# Fitting a nanobody to an AP complex sigma subunit

A charged side chain set among hydrophobic ones poses an awkward problem: a binder has to cover the nonpolar surface while compensating the charge for any water it displaces. The sigma subunit of an AP complex from Atherinomorphae offered such a site, with an arginine and a tyrosine on or beside a strand, near a helix bearing leucine and phenylalanines. All structures and changes in binding described here were computed, not measured.

Target sequence: MIKFVLMVNQQGQTRLSRYYESVELSRRAALEADAVRCCLSRKKDQCSFVEFKDFKLVYRQYAALIIVVGVSDGENELSIYELIHNFYSGSFR

Starting nanobody: QVQLVESGGGLVQVGGSLRLSCVVSGSPSFFLIIGWYRQAPGKRREMVADIFGDGPTIYAGSVKGRFTISRDNAKKTSYLQMNNVKPEDTGVYYCRLDSDGSYWGQGTQVTVSS

Here is the predicted structure of the unmutated complex.
Amino acid sequence: MIKFVLMVNQQGQTRLSRYYESVELSRRAALEADAVRCCLSRKKDQCSFVEFKDFKLVYRQYAALIIVVGVSDGENELSIYELIHNFYSGSFR
Amino acid sequence: QVQLVESGGGLVQVGGSLRLSCVVSGSPSFFLIIGWYRQAPGKRREMVADIFGDGPTIYAGSVKGRFTISRDNAKKTSYLQMNNVKPEDTGVYYCRLDSDGSYWGQGTQVTVSS
């Protein structure tokens, strides 16, 4: 299950957040900040799949954006990782 | 300039079907998330469906099982197939593309009549 998608610039500012499961509005800002800090603190050679609270994060870094997807049981992290890449790298550039 | 143009709206009878189209023109930086939203008079705009690339689809509970989102990347087009429509499906339907920013179409009216 995809829980949310974040698109964040290289300065850590959220450009987009989309939630697909129920998350209380009061908790969303802290969740986004924690998820972004978790992904941005990692070294380039670390795995792009992260255990996070009671779910997982899949992220990819690009020149302009960092894309972070929250996933739960039933989602294949590698499939989400490849989907982000295929559709980001295959855009109309 | 990135532009989204919806079409296919109109009058449809309760229980009927209608297919909406959203054509994306211009050169978006990427084409990851396309969504459909709707707005009834006096209500807030609500999500109807999202599609990620050619993969996962997500639906609002009120349309799940009745509506299907799809995309044709060669035509730069997203489709919303609306089946078994209900009066509460009446509203303006907007297409949304999430790229370097969010792009919206101007909307297409759907009116469900008995």

Residues are numbered sequentially along each chain, without an antibody numbering scheme. In the starting model, the binder's Asp50 and Asp98 formed salt bridges with target Arg18, while its Arg96 brought a like charge close by. Binder Met47, Asp50, Phe52 and Ile58 gathered around target Tyr20, and CDR1 lay against hydrophobic side chains. Each step mutated the running best and was judged against it.

## CDR2 and its surroundings

Step 1, D50Y+G53D+D100E, was predicted to be deleterious. Binder Asp50 had paired with target Arg18 and hydrogen-bonded to Tyr20, whereas Gly53 only grazed target Phe87 and Asp100 had no stable partner. The variant could not be placed reliably. Losing the Asp50 carboxylate was a plausible cause, but this step could not separate the mutations.

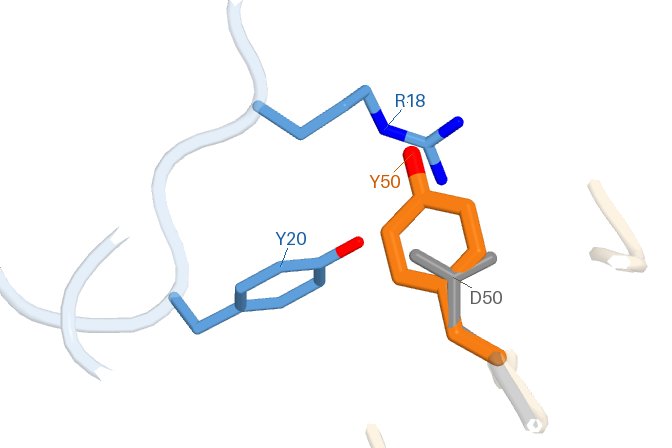
D50Y laid onto the earlier pose, with the old side chain gray, the new one orange, and target Arg18 and Tyr20 blue. Dashes in these pictures mark polar contacts in a single prediction; the discussion ignores those that don't recur across predictions.

Step 2 tried P56A and gave a predicted loss. Binder Pro56 had rested on target Leu83, and with alanine no dependable binding geometry emerged. Proline both supplies nonpolar surface and restrains the backbone, so either role may have mattered.

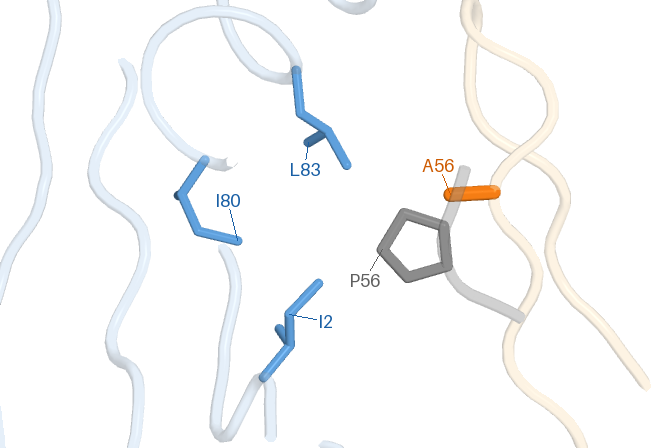
P56A beside target Ile2, Ile80 and Leu83.

In step 3, F52L brought a large predicted gain and became the running best. Binder Phe52 had contacted target Val5, Tyr20 and Leu83, whereas leucine settled against Phe87. The nanobody shifted, bringing its Phe30 onto target Phe92 and letting its Phe31 form a backbone hydrogen bond with target Ser91. The benefit may therefore have come from reseating the whole interface as much as from leucine's own contact.

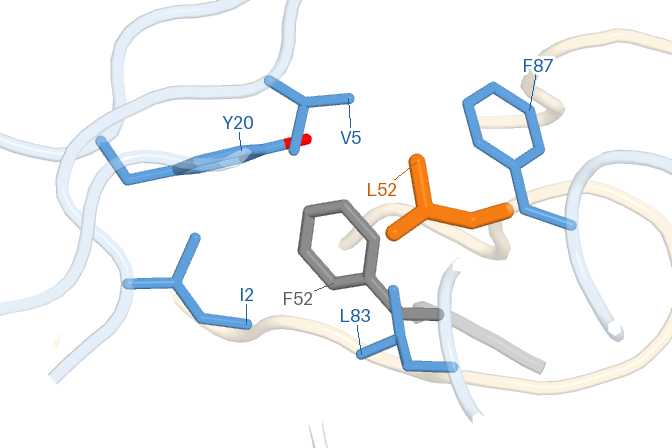
F52L among target Ile2, Val5, Tyr20, Leu83 and Phe87.

## Nonpolar side chains of CDR1 and CDR2

With F30L in step 4, predicted binding was weaker. Binder Phe30 had lain against target Arg15 and Phe92, but leucine met Tyr88 in an altered pose. Although CDR2 gained contacts with target Ile2, binder Leu32 left target Phe92, and binder Ile33 left target Leu16 and Phe87. The broad ring seemed to help hold CDR1 in position.

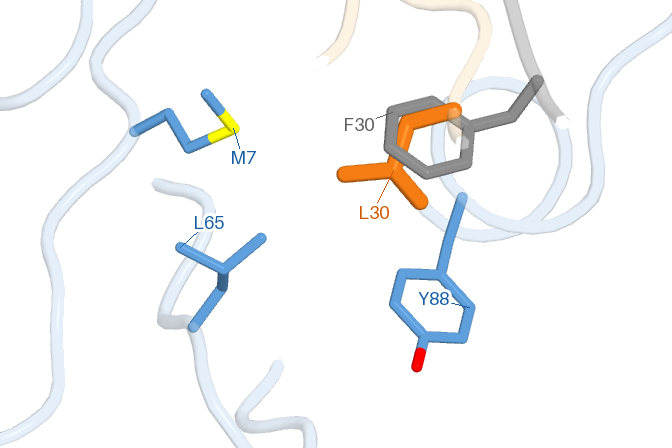
F30L near target Met7, Leu65 and Tyr88, with the old binder laid onto the new pose.

Step 5, I58V, was expected to hurt considerably. Binder Ile58 had spanned target Ile2 and Tyr20, while valine, one carbon smaller, reached only Tyr20. The binder moved, finding new contacts through Phe30 and Leu52 but losing some of Ile33's packing and a salt bridge from its Asp54 to target Arg93. Even a conservative shortening could apparently unsettle distant contacts.

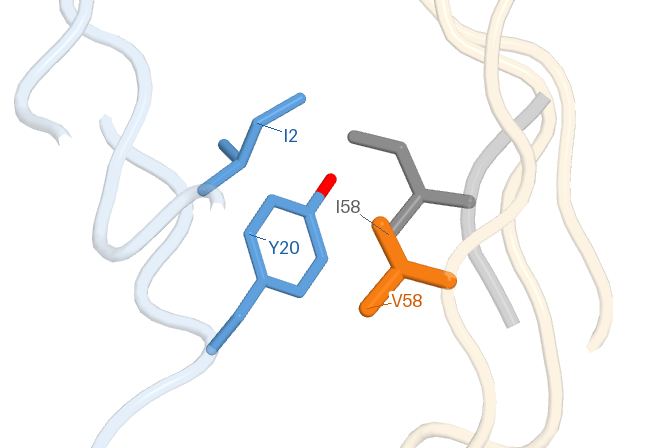
I58V with target Ile2 and Tyr20.

I33A, in step 6, was predicted to be neutral and was not kept. Binder Ile33 had nestled against target Leu16, Arg18 and Phe87, and alanine merely brushed the first two. The backbone hydrogen bond to target Ser91 disappeared, while binder Pro56 gained contact with target Phe87. Bulk at position 33 thus appeared dispensable.

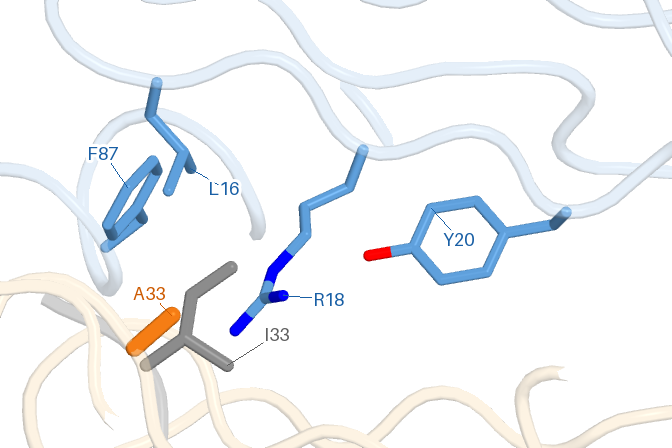
I33A facing target Leu16, Arg18, Tyr20 and Phe87.

## Around target Arg18 and Tyr20

Step 7 introduced D98V, for a large predicted loss. In the binder's CDR3, Asp98 had leaned on target Leu16 and formed a salt bridge with Arg18. The valine variant yielded no trustworthy model of the complex. Valine is similar in size but cannot pair with arginine, which suggested that the charge mattered.

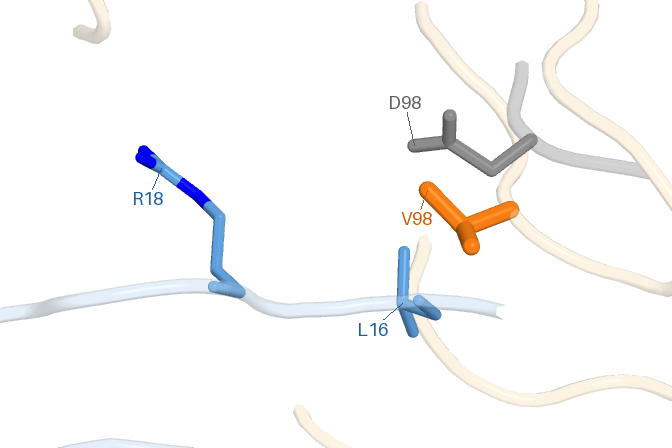
D98V next to target Leu16 and Arg18.

After L52Y in step 8, predicted binding was essentially unchanged, so leucine stayed. Tyrosine kept the contact with target Phe87, added Val5 and Tyr20, and hydrogen-bonded to the latter. Binder Leu32 also reached target Phe87, though binder Asp98 lost its packing on target Leu16. Extra contacts did not guarantee a gain, and the tolerance of tyrosine argued against ring size as phenylalanine's drawback here.

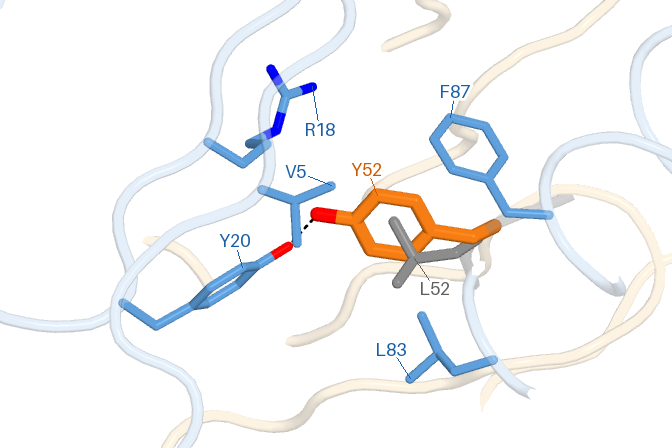
L52Y amid target Val5, Arg18, Tyr20, Leu83 and Phe87.

Step 9, R96S, was also predicted to be neutral and was set aside. Serine replaced the binder's positive charge near target Arg18 with a hydrogen bond to it, and binder Pro56 gained target Phe87. However, CDR1 lost contacts with target Ser91 and Phe92, which may have cancelled the local relief.

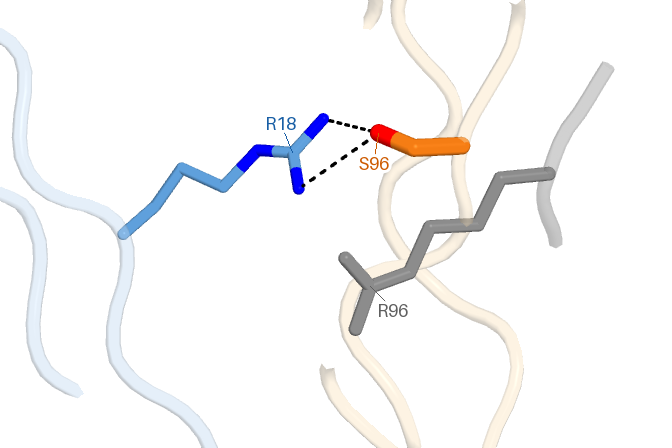
R96S alongside target Arg18.

## The target helix and the charged contacts

In step 10, P56L was predicted to be strongly deleterious. Binder Pro56 had sat against Leu83 and Asn86 of the target helix; leucine touched Ile2 and Leu83 in a displaced pose. Contacts with target Ser91, Phe92 and Arg93 were lost. Since alanine had also fared worse, proline's shape or rigidity probably counted for more than hydrophobicity alone.

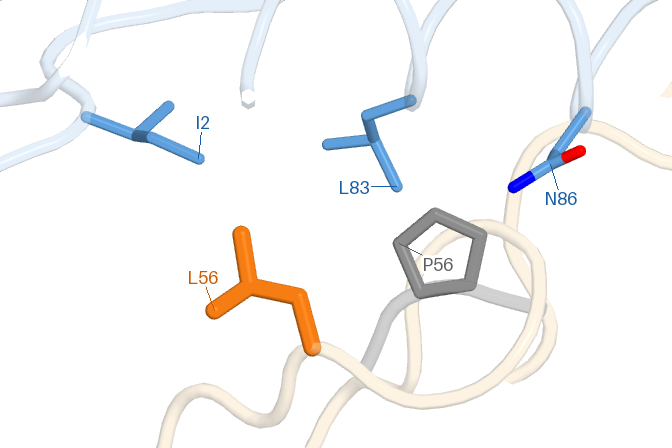
P56L with target Ile2, Leu83 and Asn86.

Step 11 tested D98L, and predicted binding was much weaker. Leucine lay against target Arg18 but could not reproduce aspartate's salt bridge, and the contact with target Leu16 vanished. As the binder shifted, its Phe30 traded target Phe92 for Met7 and Leu65. Together with valine, this implied that nonpolar packing was a poor substitute for the carboxylate.

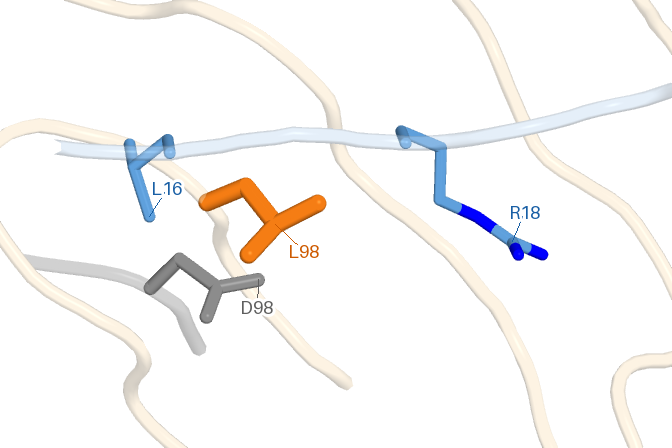
D98L beside target Leu16 and Arg18.

D50S, in step 12, produced a large predicted loss. Binder Asp50 had linked target Arg18 and Tyr20 through a salt bridge, a hydrogen bond and packing. With serine, the binder's placement was uncertain. A short, neutral hydroxyl group presumably could not serve both partners.

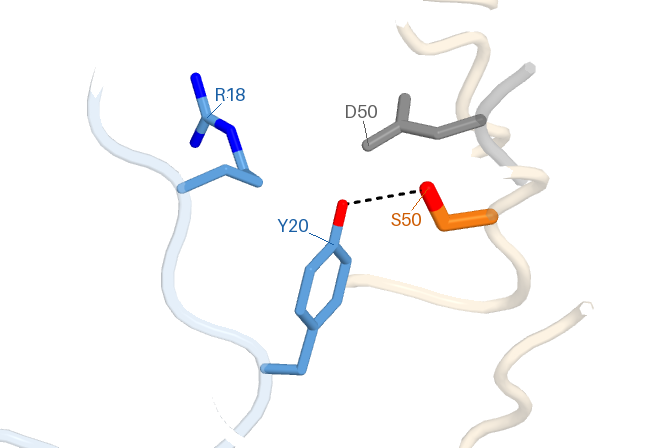
D50S near target Arg18 and Tyr20.

Step 13, D54G, was predicted to be beneficial and joined F52L in the running best. Binder Asp54 had contacted target Gly90 and paired with Arg93, whereas glycine only skimmed Asn86 and Gly90. The backbone hydrogen bond to target Ser91 went too. These losses did not explain the gain, although glycine may have allowed a less strained CDR2 turn.

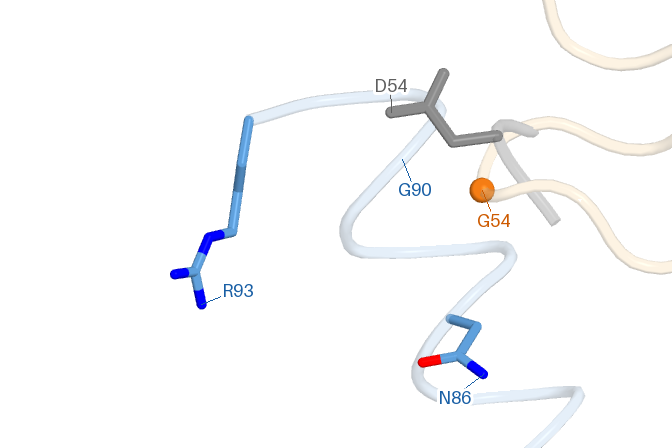
D54G by target Asn86, Gly90 and Arg93.

In step 14, R96D was expected to hurt. The reversal turned a like-charge encounter with target Arg18 into a salt bridge, but binder Asp98 lost its own bridge to that arginine. Binder Phe30 and Leu32 also parted from target Phe92 and Met7, respectively. In this setting, the new ion pair seemed to replace an existing one at a cost in packing.

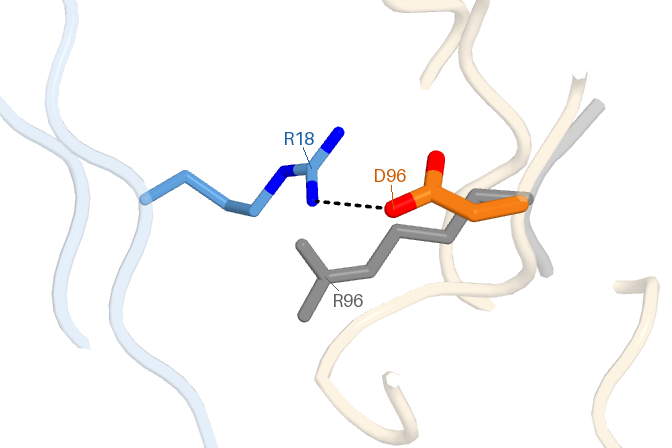
R96D opposite target Arg18.

Step 15 made D50L, with much weaker predicted binding. Leucine branches like aspartate, yet its side chain offers neither the charge for target Arg18 nor the hydrogen bond to Tyr20. No convincing complex emerged, suggesting that a similar shape was not enough.

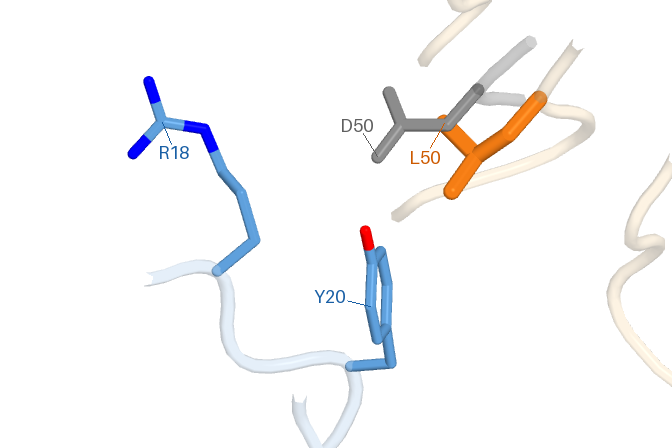
D50L with target Arg18 and Tyr20.

D50Y alone, in step 16, was predicted to be strongly deleterious. Aspartate's links to target Arg18 and Tyr20 gave way to an unresolved pose. Small polar, aliphatic and aromatic replacements had now all fared badly, pointing to the carboxylate as the missing feature.

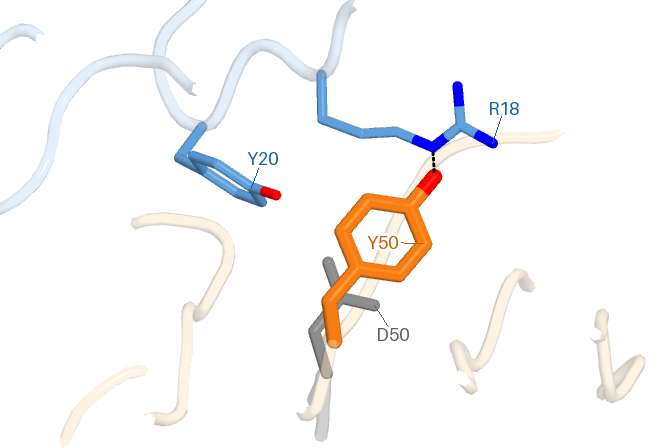
D50Y facing target Arg18 and Tyr20.

## Where the loops meet the target strand

Step 17, I33N, led to a large predicted loss. Binder Ile33 had covered target Leu16, Arg18 and Phe87, and the asparagine variant could not be positioned with confidence. Because alanine had been tolerated, lost bulk was an unlikely explanation. More probably, a polar amide was costly to bury in this largely nonpolar spot.

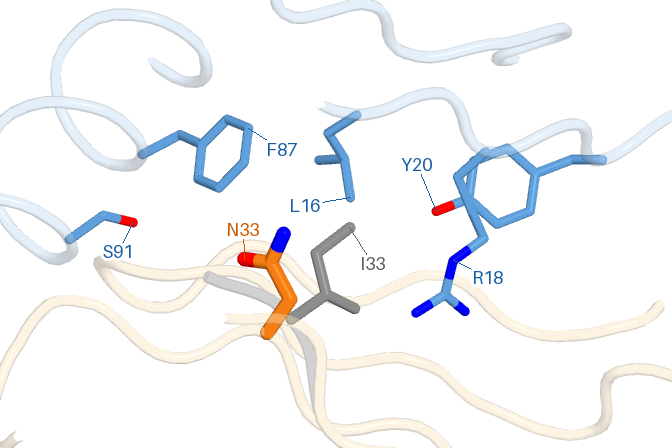
I33N laid onto the earlier pose, with target Leu16, Arg18, Tyr20, Phe87 and Ser91.

In step 18, I33A+I34M+R96D was expected to help, and all three mutations were carried forward. Binder Ala33 retained only target Arg18 from isoleucine's partners, and Met34 lightly touched that arginine, where Ile34 had made no lasting contact. Binder Asp96 replaced repulsion with a salt bridge to Arg18, and this time Asp98 kept its bridge too. Binder Leu52 gained target Val5, while Leu32 lost target Met7 and Ile58 lost target Ile2.

Separately, I33A had been predicted neutral on an earlier background and R96D deleterious, and I34M was never tried alone. The changes in CDR1 perhaps let the arginine reach both aspartates, but the credit belonged to the combination.

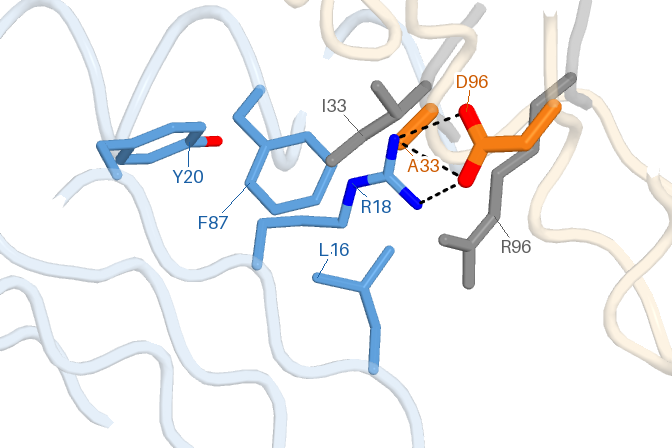
I33A+R96D around target Leu16, Arg18, Tyr20 and Phe87.

Step 19 combined D50Y+L52F+D100E, and predicted binding fell sharply. Binder Asp50 had engaged target Arg18 and Tyr20, Leu52 had rested on target Val5 and Phe87, and Asp100 had just reached target Arg15. The variant had no reliable pose. D50Y could have sufficed, given its result alone, but the other mutations' shares were unknown.

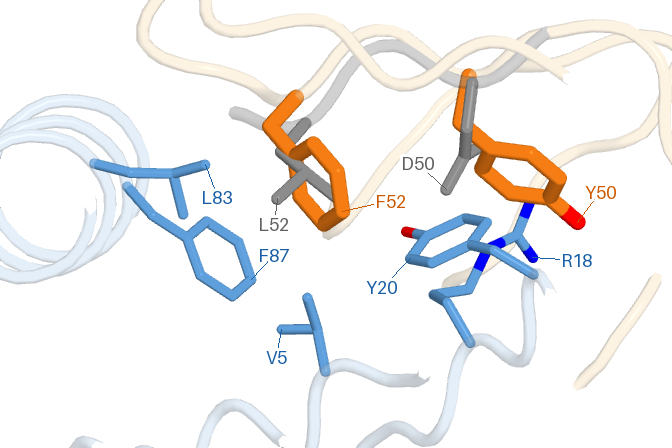
D50Y+L52F laid onto the earlier pose, with target Val5, Arg18, Tyr20, Leu83 and Phe87.

## The interface as a whole

The overall best design came from step 18 and carried I33A+I34M+F52L+D54G+R96D. Its predicted binding was much stronger than that of the starting nanobody, and its interface was modelled with confidence.

Final nanobody: QVQLVESGGGLVQVGGSLRLSCVVSGSPSFFLAMGWYRQAPGKRREMVADILGGGPTIYAGSVKGRFTISRDNAKKTSYLQMNNVKPEDTGVYYCDLDSDGSYWGQGTQVTVSS

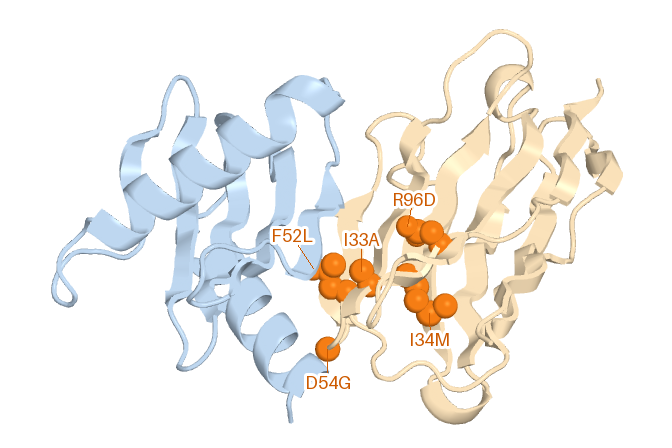
The final complex, with the target pale blue, the binder pale orange and side chains that differ from the start as orange spheres.

The predictions favored a binder that met target Arg18 with carboxylates. Binder Asp50, which also engaged target Tyr20, and Asp98 tolerated none of the replacements tried. A further aspartate at position 96 was favored only in company with Ala33 and Met34.

Around this charged center, the models preferred particular nonpolar shapes on the binder: a phenylalanine ring at 30, proline at 56 against the target helix, and the full length of isoleucine at 58 beside target Tyr20. Position 52 suited leucine or tyrosine reaching target Phe87, position 33 accepted alanine or isoleucine, and position 54 did better with glycine than with a salt-bridging aspartate.

The predictions argued against removing the acids at 50 and 98, placing a polar amide at 33, trimming the side chains at 30 or 58, or replacing Pro56. They also favored judging each new contact by what happened across the rest of the interface.